# Changing a minibinder against a BAG domain-containing protein

The target is a BAG domain-containing protein from Erythranthe guttata.

Target sequence: MKNLNRKPEMGRRNGVIGLGLMPDHWPTTSNIINVSFPLPPQYPSTSTTPAPEDEPKSQEEEISKGEEAVAQVRKEVDILEHQVFALQVVVNNGSKVDGKEISYLTEMLMMKLLKLDGIEAEGEGRAQRRMQVRRVQGIVEKLDLLKLRNSKL

Starting binder sequence: NKKILEEELILTEIKIRKIERAALNEKLDAKYSSPSPEIAKERVRKVKEKYAAEYNKYKKIEKELKELLAQ

Structure prediction before any mutation:
């Protein structure tokens, strides 16, 4: 309460990531079960048979959906990684940046981890998702070290 | 002094993020490697329990450091 810092650097204070993608009331870690939505009751099975729209045509089509979703996140991570590289060059050359820029990228990448966690994928899609999760975690670790280095300039 | 507190805050935030990522990894493993949905659900619940105390500890430290730095 005394620390009513509303600045963007504190825009990720305590729970902005939790507010956006995961509740800031950890300790329910990621709390992804909560966001995966309970299955809708099937009682309104309601003689309506819109099944064609909900019918997965084949296993290959469902696998393709997971691969496409992961590929989209990969493209988003590529963009963020370019920005991380730019900050790394500046800070590693000894120039101090605004720590909020580092924190912003860190939080964006943490949100990509949550997005990847929410993608249902099998086969190649699952492998690609796991690769992207590991990649993003590595970038976050670099950003954490970069923020510490930047603070000492 | 203020610089020391700022560094402690950064280290605390790094620790919190490590906890978040570790929990995410275990949740993903439980979700996709368990032999049944019931086992996956229980493993996810245990992940939440495993990390809750440590996460809350560092979130409390983070809050205290931010309050000190605001003075």
């Amino acid at each position: 309460m005394k620390n009513l810092n509303r600045k963007p650097e504190m825009g990720r204070r305590n729970g902005v990531i939790g507010l956006g993608l995961m509740p800031d009331h950890w300790p329910t870690t990621s709390n992804i079960i909560n966001v995966s939505f309970p299955l809708p009751p099937q009682y309104p099975s309601t003689s309506t048979t819109p099944a064609p729209e909900d019918e997965p045509k084949s296993q290959e089509e469902e696998i393709s959906k997971g691969e496409e979703a992961v590929a989209q996140v990969r493209k988003e991570v590529d963009i963020l990684e370019h920005q991380v590289f730019a900050l790394q060059v500046v800070v590693n050359n000894g120039s101090k940046v605004d720590g909020k820029e580092i924190s912003y990228l860190t939080e964006m990448l943490m949100m990509k981890l949550l997005k990847l966690d929410g993608i249902e994928a099998e086969g190649e899609g699952r492998a690609q998702r796991r690769m992207q999760v590991r990649r993003v975690q590595g970038i976050v670790e670099k950003l954490d070290l970069l923020k510490l280095r930047n603070s000492k300039l | 002094n203020k610089k020391i507190l700022e560094e402690e805050l950064i280290l605390t935030e790094i620790k919190i993020r490590k906890i978040e990522r570790a929990a995410l990894n275990e949740k993903l493993d439980a979700k996709y490697s368990s032999p049944s949905p019931e086992i996956a659900k229980e493993r996810v619940r245990k992940v939440k329990e495993k990390y809750a105390a440590e996460y809350n500890k560092y979130k409390k430290i983070e809050k205290e450091l931010k309050e000190l730095l605001a003075q």

Every structure, and every gain, loss or tie in binding, is a computational estimate rather than a measurement.

Design 1. Carrying R to M at position 17, the binder is predicted to be severely impaired in binding relative to the starting sequence, our template. In the binder's first helix, R17 lies against target T106, M110 and D144 and forms a salt bridge with D144. Methionine keeps a long side chain but has no charge, and no reliable bound arrangement emerges. The lost salt bridge is a plausible cause.

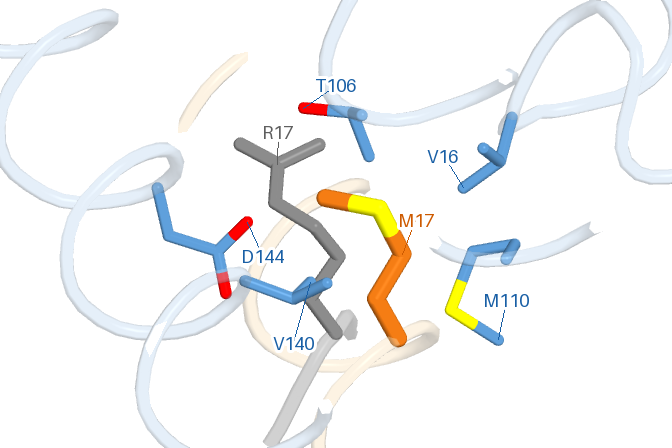
R to M at binder position 17, with the old side chain in gray, the new one in orange, and target residues including T106, M110 and D144 in blue. Only one of the repeated predictions is pictured each time, with dashes for its possible hydrogen bonds; the text goes by what most predictions agree on, which may be fewer bonds.

Design 2. K to R at position 48, compared with the template, is predicted to produce equivalent binding. K48, in the second helix, only grazes target T29 and I33. The binder shifts, and the arginine finds no lasting partner. Both residues are positive, and there is little contact to lose.

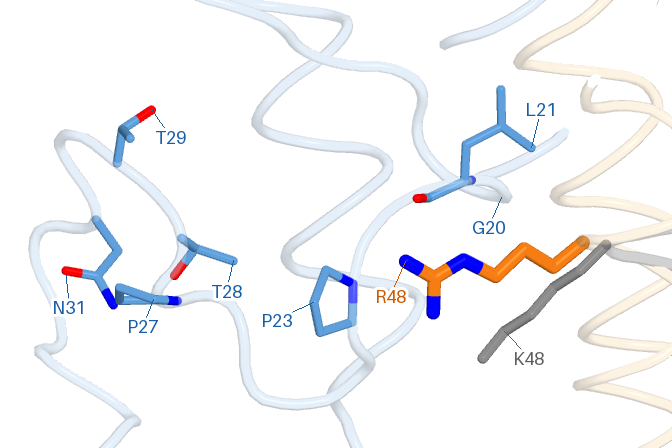
K to R at binder position 48, with target residues including P27, T28 and T29.

Design 3. Also in the second helix, V to M at position 47 is expected to leave binding essentially as it is. Neither side chain holds a contact with the target, although the binder settles differently. A longer hydrophobic group presumably gains nothing without a surface to cover.

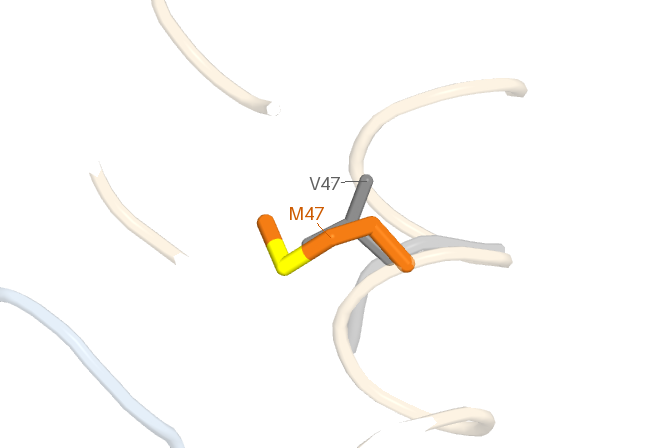
V to M at binder position 47, with the old binder overlaid on the new pose and no target residue near enough to draw.

Design 4. With E to K at position 67, the binder is predicted to be about unchanged in binding relative to the template. This position, near the end of the second helix, has no stable target contact before or after. The pose moves, but even a charge reversal seems to matter little here.

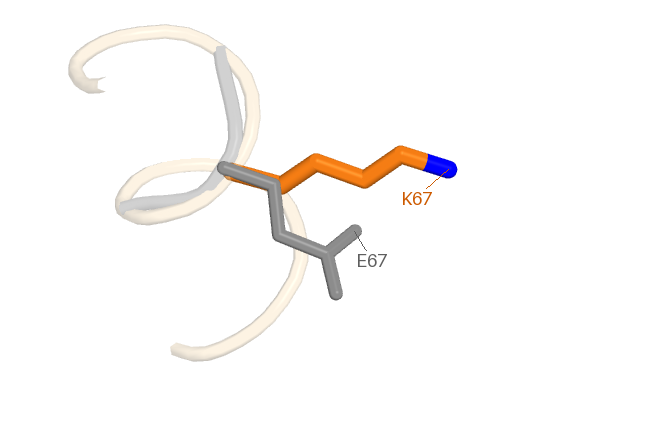
E to K at binder position 67, with the old binder overlaid on the new pose and no target residue within drawing range.

Design 5. E to I at position 67 produces computed binding much like the template's. The pose again moves, and isoleucine, like glutamate, forms no persistent contact. Negative, positive and hydrophobic residues all fare alike, suggesting that this position contributes little to the interface.

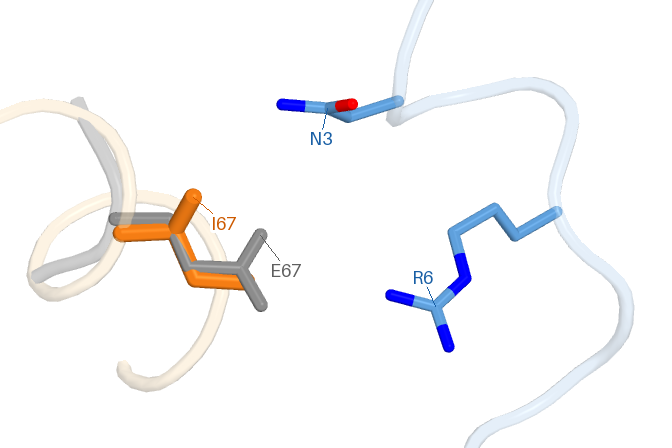
E to I at binder position 67, with the old binder overlaid on the new pose, and target N3 and R6.

Design 6. Back in the first helix, R to K at position 17 is predicted to weaken binding greatly. Lysine still touches target T106, but loses M110 and the salt bridge to D144, and sits near the similarly charged target K147. As the binder shifts, its E20 and Y55 pick up target I32 and I33, respectively, while its N25 loses a hydrogen bond to target Q137. Taken with design 1, this suggests that neither a long side chain nor a positive charge is enough. The site probably needs arginine's reach and its broad guanidinium group to engage D144.

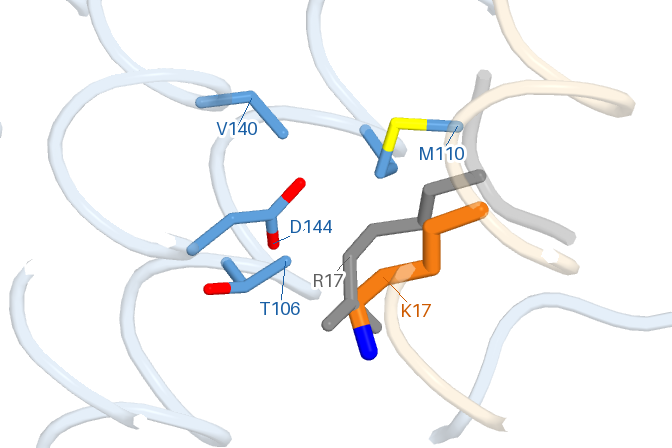
R to K at binder position 17, with target T106, M110, V140 and D144.

Design 7. Carrying A to H at position 52, the binder is expected to bind about as well as the template. The pose changes, but neither residue keeps hold of the target. This spot on the second helix apparently has room for a ring and no use for one.

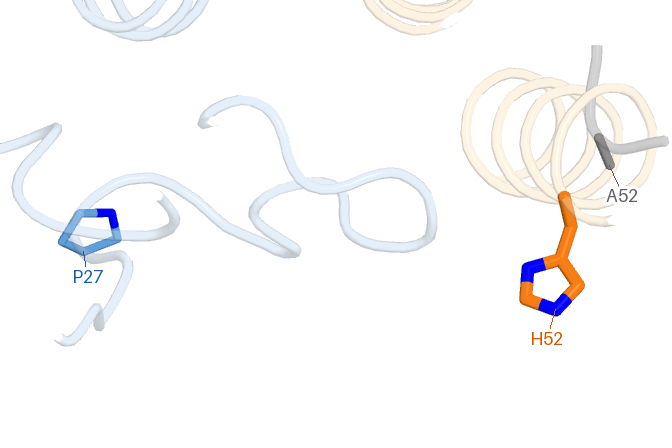
A to H at binder position 52, with target P27.

Design 8. A to S at position 70, compared with the template, gives equivalent predicted binding. The binder repositions, yet this residue at the tip of the second helix remains without a regular target partner. Serine's added hydroxyl seems to have nothing useful to do.

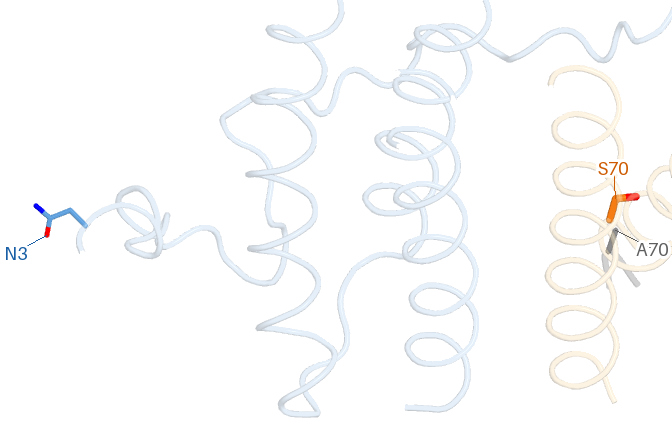
A to S at binder position 70, with target N3.

Design 9. Within the first helix, I to Y at position 14 is computed to weaken binding sharply. I14 rests against target D144. Tyrosine keeps that contact, reaches target L145 and hydrogen-bonds to target E141. However, the binder moves, separating its R17 from target M110 and breaking the hydrogen bond between its N25 and target Q137. The large ring probably pushes the helix out of place, so new local contacts can cost more than they bring.

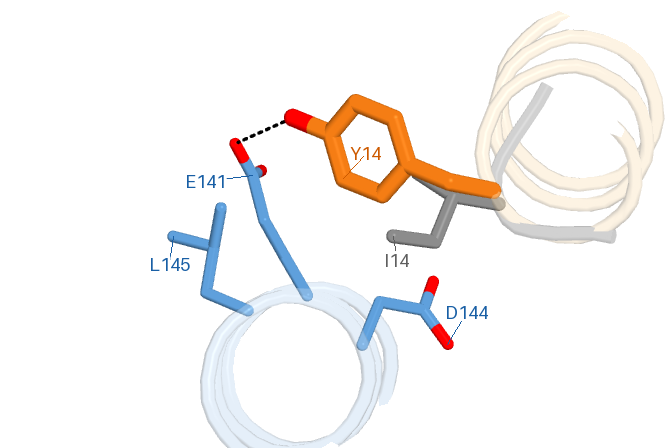
I to Y at binder position 14, with the old binder overlaid on the new pose, and target E141, D144 and L145.

Design 10. With I to D at position 19, the binder is predicted to be far poorer in binding than the template. I19, in the first helix, merely brushes target W26, yet with aspartate there is no dependable pose. So small a contact does not explain the result. Aspartate is a poor helix former and costly to bury, so the damage may be to the binder's own fold.

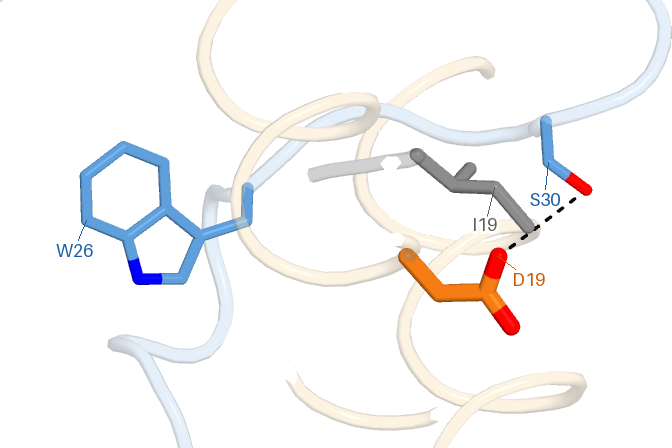
I to D at binder position 19, with target W26 and S30.

Design 11. E to M at position 20, compared with the template, is predicted to produce tighter binding. Both residues lie against target W26 and M110 from the first helix. Those partners are largely nonpolar, so a flexible, uncharged methionine likely suits them better than a carboxylate, which must give up water to sit there. The pose adjusts, and binder R17 no longer packs against target D144, though their salt bridge survives. This design becomes the template, and M20 is carried forward.

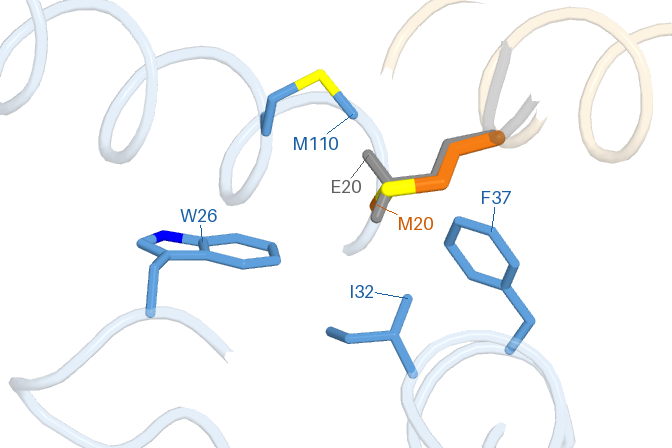
E to M at binder position 20, with the old binder overlaid on the new pose, and target W26, I32, F37 and M110.

Design 12. On the second helix, Y to W at position 55 is expected to weaken binding relative to the new template. Y55 now rests on target I32, whereas tryptophan meets target M22 and P23 and the binder shifts. Binder R21 gains packing with target M110 and E141 but loses its salt bridge to D144. Binder Y32 loses its hydrogen bond to target R129, and binder R17 approaches the positive target K147. The larger ring seems to unsettle contacts well beyond its own.

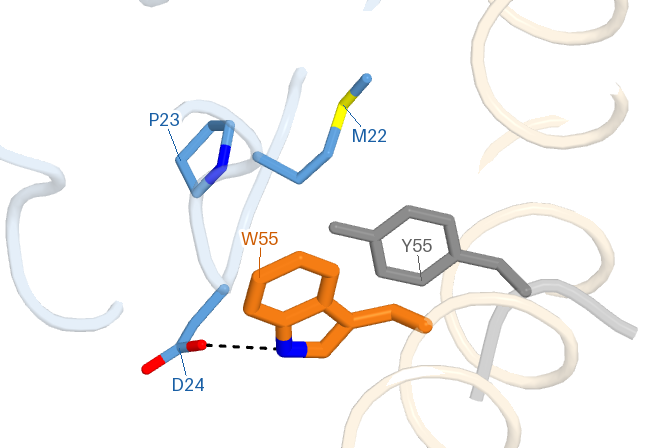
Y to W at binder position 55, with the old binder overlaid on the new pose, and target M22, P23 and D24.

Design 13. Carrying L to E at position 24, the binder is impaired in predicted binding relative to the template. L24, in the first helix, covers target L113 and D117. Glutamate gives up that packing and puts a negative charge beside D117, which probably repels it. In the altered pose, binder R17 regains packing on target D144, but binder R21 leaves target L113. Also lost are the salt bridge from binder K27 to D117 and the hydrogen bond from binder Y32 to target R129.

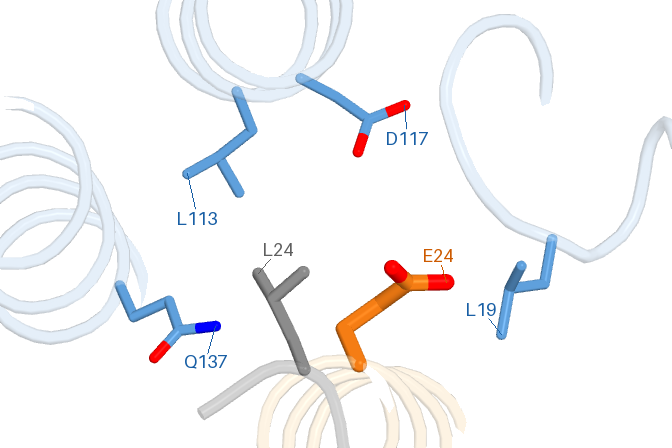
L to E at binder position 24, with target L19, L113, D117 and Q137.

Design 14. L to F at position 28, compared with the template, is computed to produce looser binding. One helical turn beyond L24, leucine sits on target V133, while phenylalanine lies against target R129 instead. The binder moves, bringing its R21 onto target M110 and its L24 onto target L114, but breaking R21's salt bridge to target D144. The rigid ring may be too bulky for leucine's place.

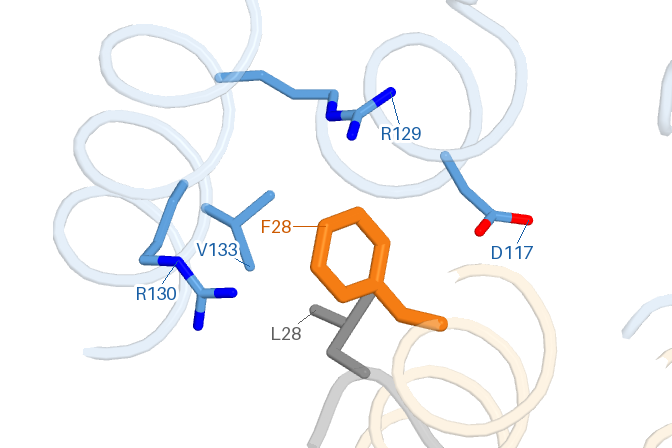
L to F at binder position 28, with target D117, R129, R130 and V133.

Design 15. In the second helix, V to P at position 44 is predicted to weaken binding. Neither residue has a sustained target contact. With the shift in pose, binder R21 actually gains packing on target E141, and binder K31 gains a salt bridge and a backbone hydrogen bond with target D117. These contacts do not account for the decline. Proline lacks the backbone hydrogen that a helix uses for bonding, so it may distort the binder.

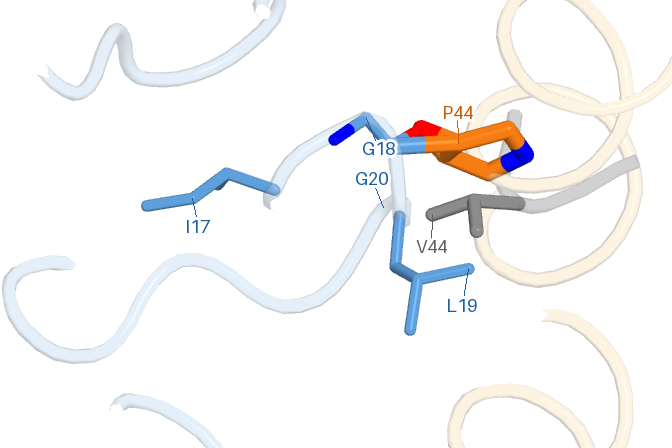
V to P at binder position 44, with the old binder overlaid on the new pose, and target I17, G18, L19 and G20.

Design 16. With R to M at position 21, the binder is predicted to be improved in binding over the template. R21, in the first helix, touches target L113 and Q137 and forms salt bridges with target E141 and D144. Methionine gives up the bridges, keeps L113 and Q137, and adds target M110 and V140. The pose adjusts, and binder M20 reaches target I33. Filling this mostly hydrophobic patch appears to be worth more than the charge pairs. The same change fares very differently in design 1, so a side chain must be judged by its surroundings. The new template carries both M20 and M21.

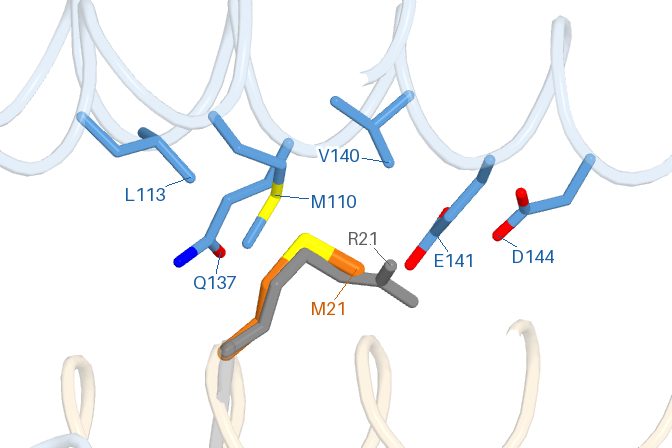
R to M at binder position 21, with target M110, L113, Q137, V140, E141 and D144.

Design 17. L to V at position 28, compared with this template, is expected to produce equivalent binding. Leucine here lies against target R130 and V133, while the shorter valine only skims target D117. As the binder shifts, its M20 leaves target I33 and its D29 loses a salt bridge to R130. The contacts do not explain why these losses cost so little. Alongside design 14, this suggests that the position tolerates less bulk more readily than more. The template keeps leucine.

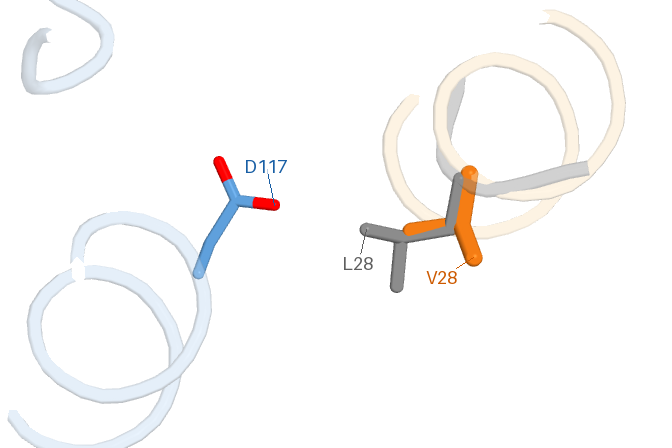
L to V at binder position 28, with the old binder overlaid on the new pose, and target D117.

Design 18. Now on a template with both methionines, K to R at position 48 leaves predicted binding about as it is. Lysine lightly brushes target loop residues F37, L39 and P41, and arginine is just as loosely associated with L39 and Q42. The pose moves, and binder M20 loses target I33. As in design 2, the position seems too peripheral for this change to matter.

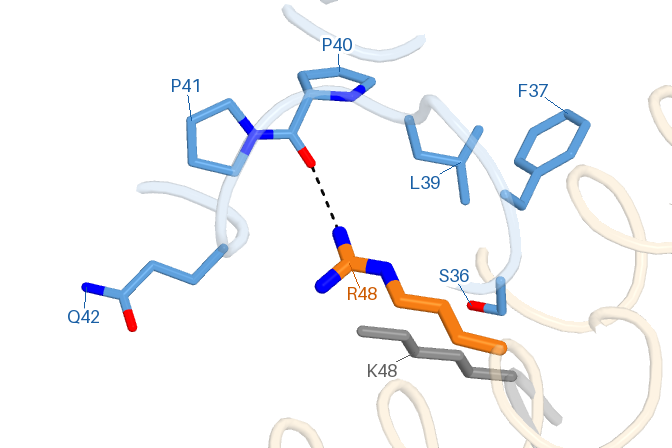
K to R at binder position 48, with target residues including F37, L39, P41 and Q42.

The best binder is design 16, which combines E to M at position 20 with R to M at position 21. It is predicted to bind far better than the starting sequence, and its interface is modelled with confidence.

Final binder sequence: NKKILEEELILTEIKIRKIMMAALNEKLDAKYSSPSPEIAKERVRKVKEKYAAEYNKYKKIEKELKELLAQ

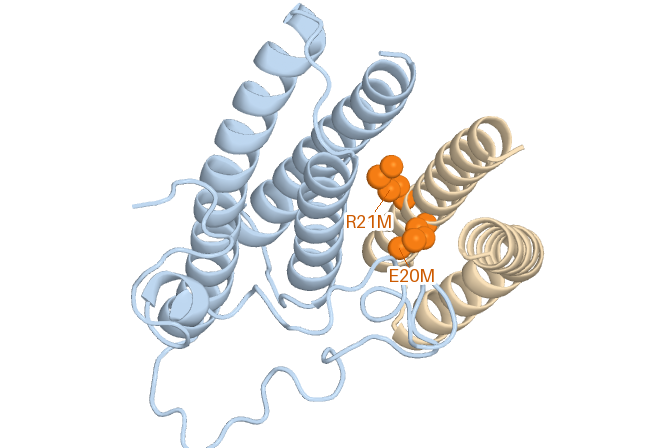
The whole final complex, with the target in pale blue, the binder in pale orange, and the side chains that differ from the start as orange spheres.

The predictions favor a binder whose first helix carries the interface, with arginine at position 17 pairing with target D144. Beside it they favor a hydrophobic core: methionine at 20 against target I33 and M110, methionine at 21 against M110, L113, Q137 and V140, and leucine at 24 against L113 and D117. Positions 14 and 28 do better with aliphatic side chains than with the aromatic rings tried, while position 55 prefers tyrosine to tryptophan.

Other modelled contacts surround this core, though no change tests them directly. Binder I10 and L11 cover target L148. Binder E7, K27 and D29 form salt bridges with target K152, D117 and R130, respectively. Binder N25 hydrogen-bonds to target R130 and Q137, and binder Y32 to target R129.

Binder positions 47, 48, 52, 67 and 70 accept the changes tried without benefit. The predictions argue against replacing R17, even with lysine, against a negative charge at position 24 facing target D117, and against aspartate at 19 or proline at 44, where little or no target contact does not make a change safe.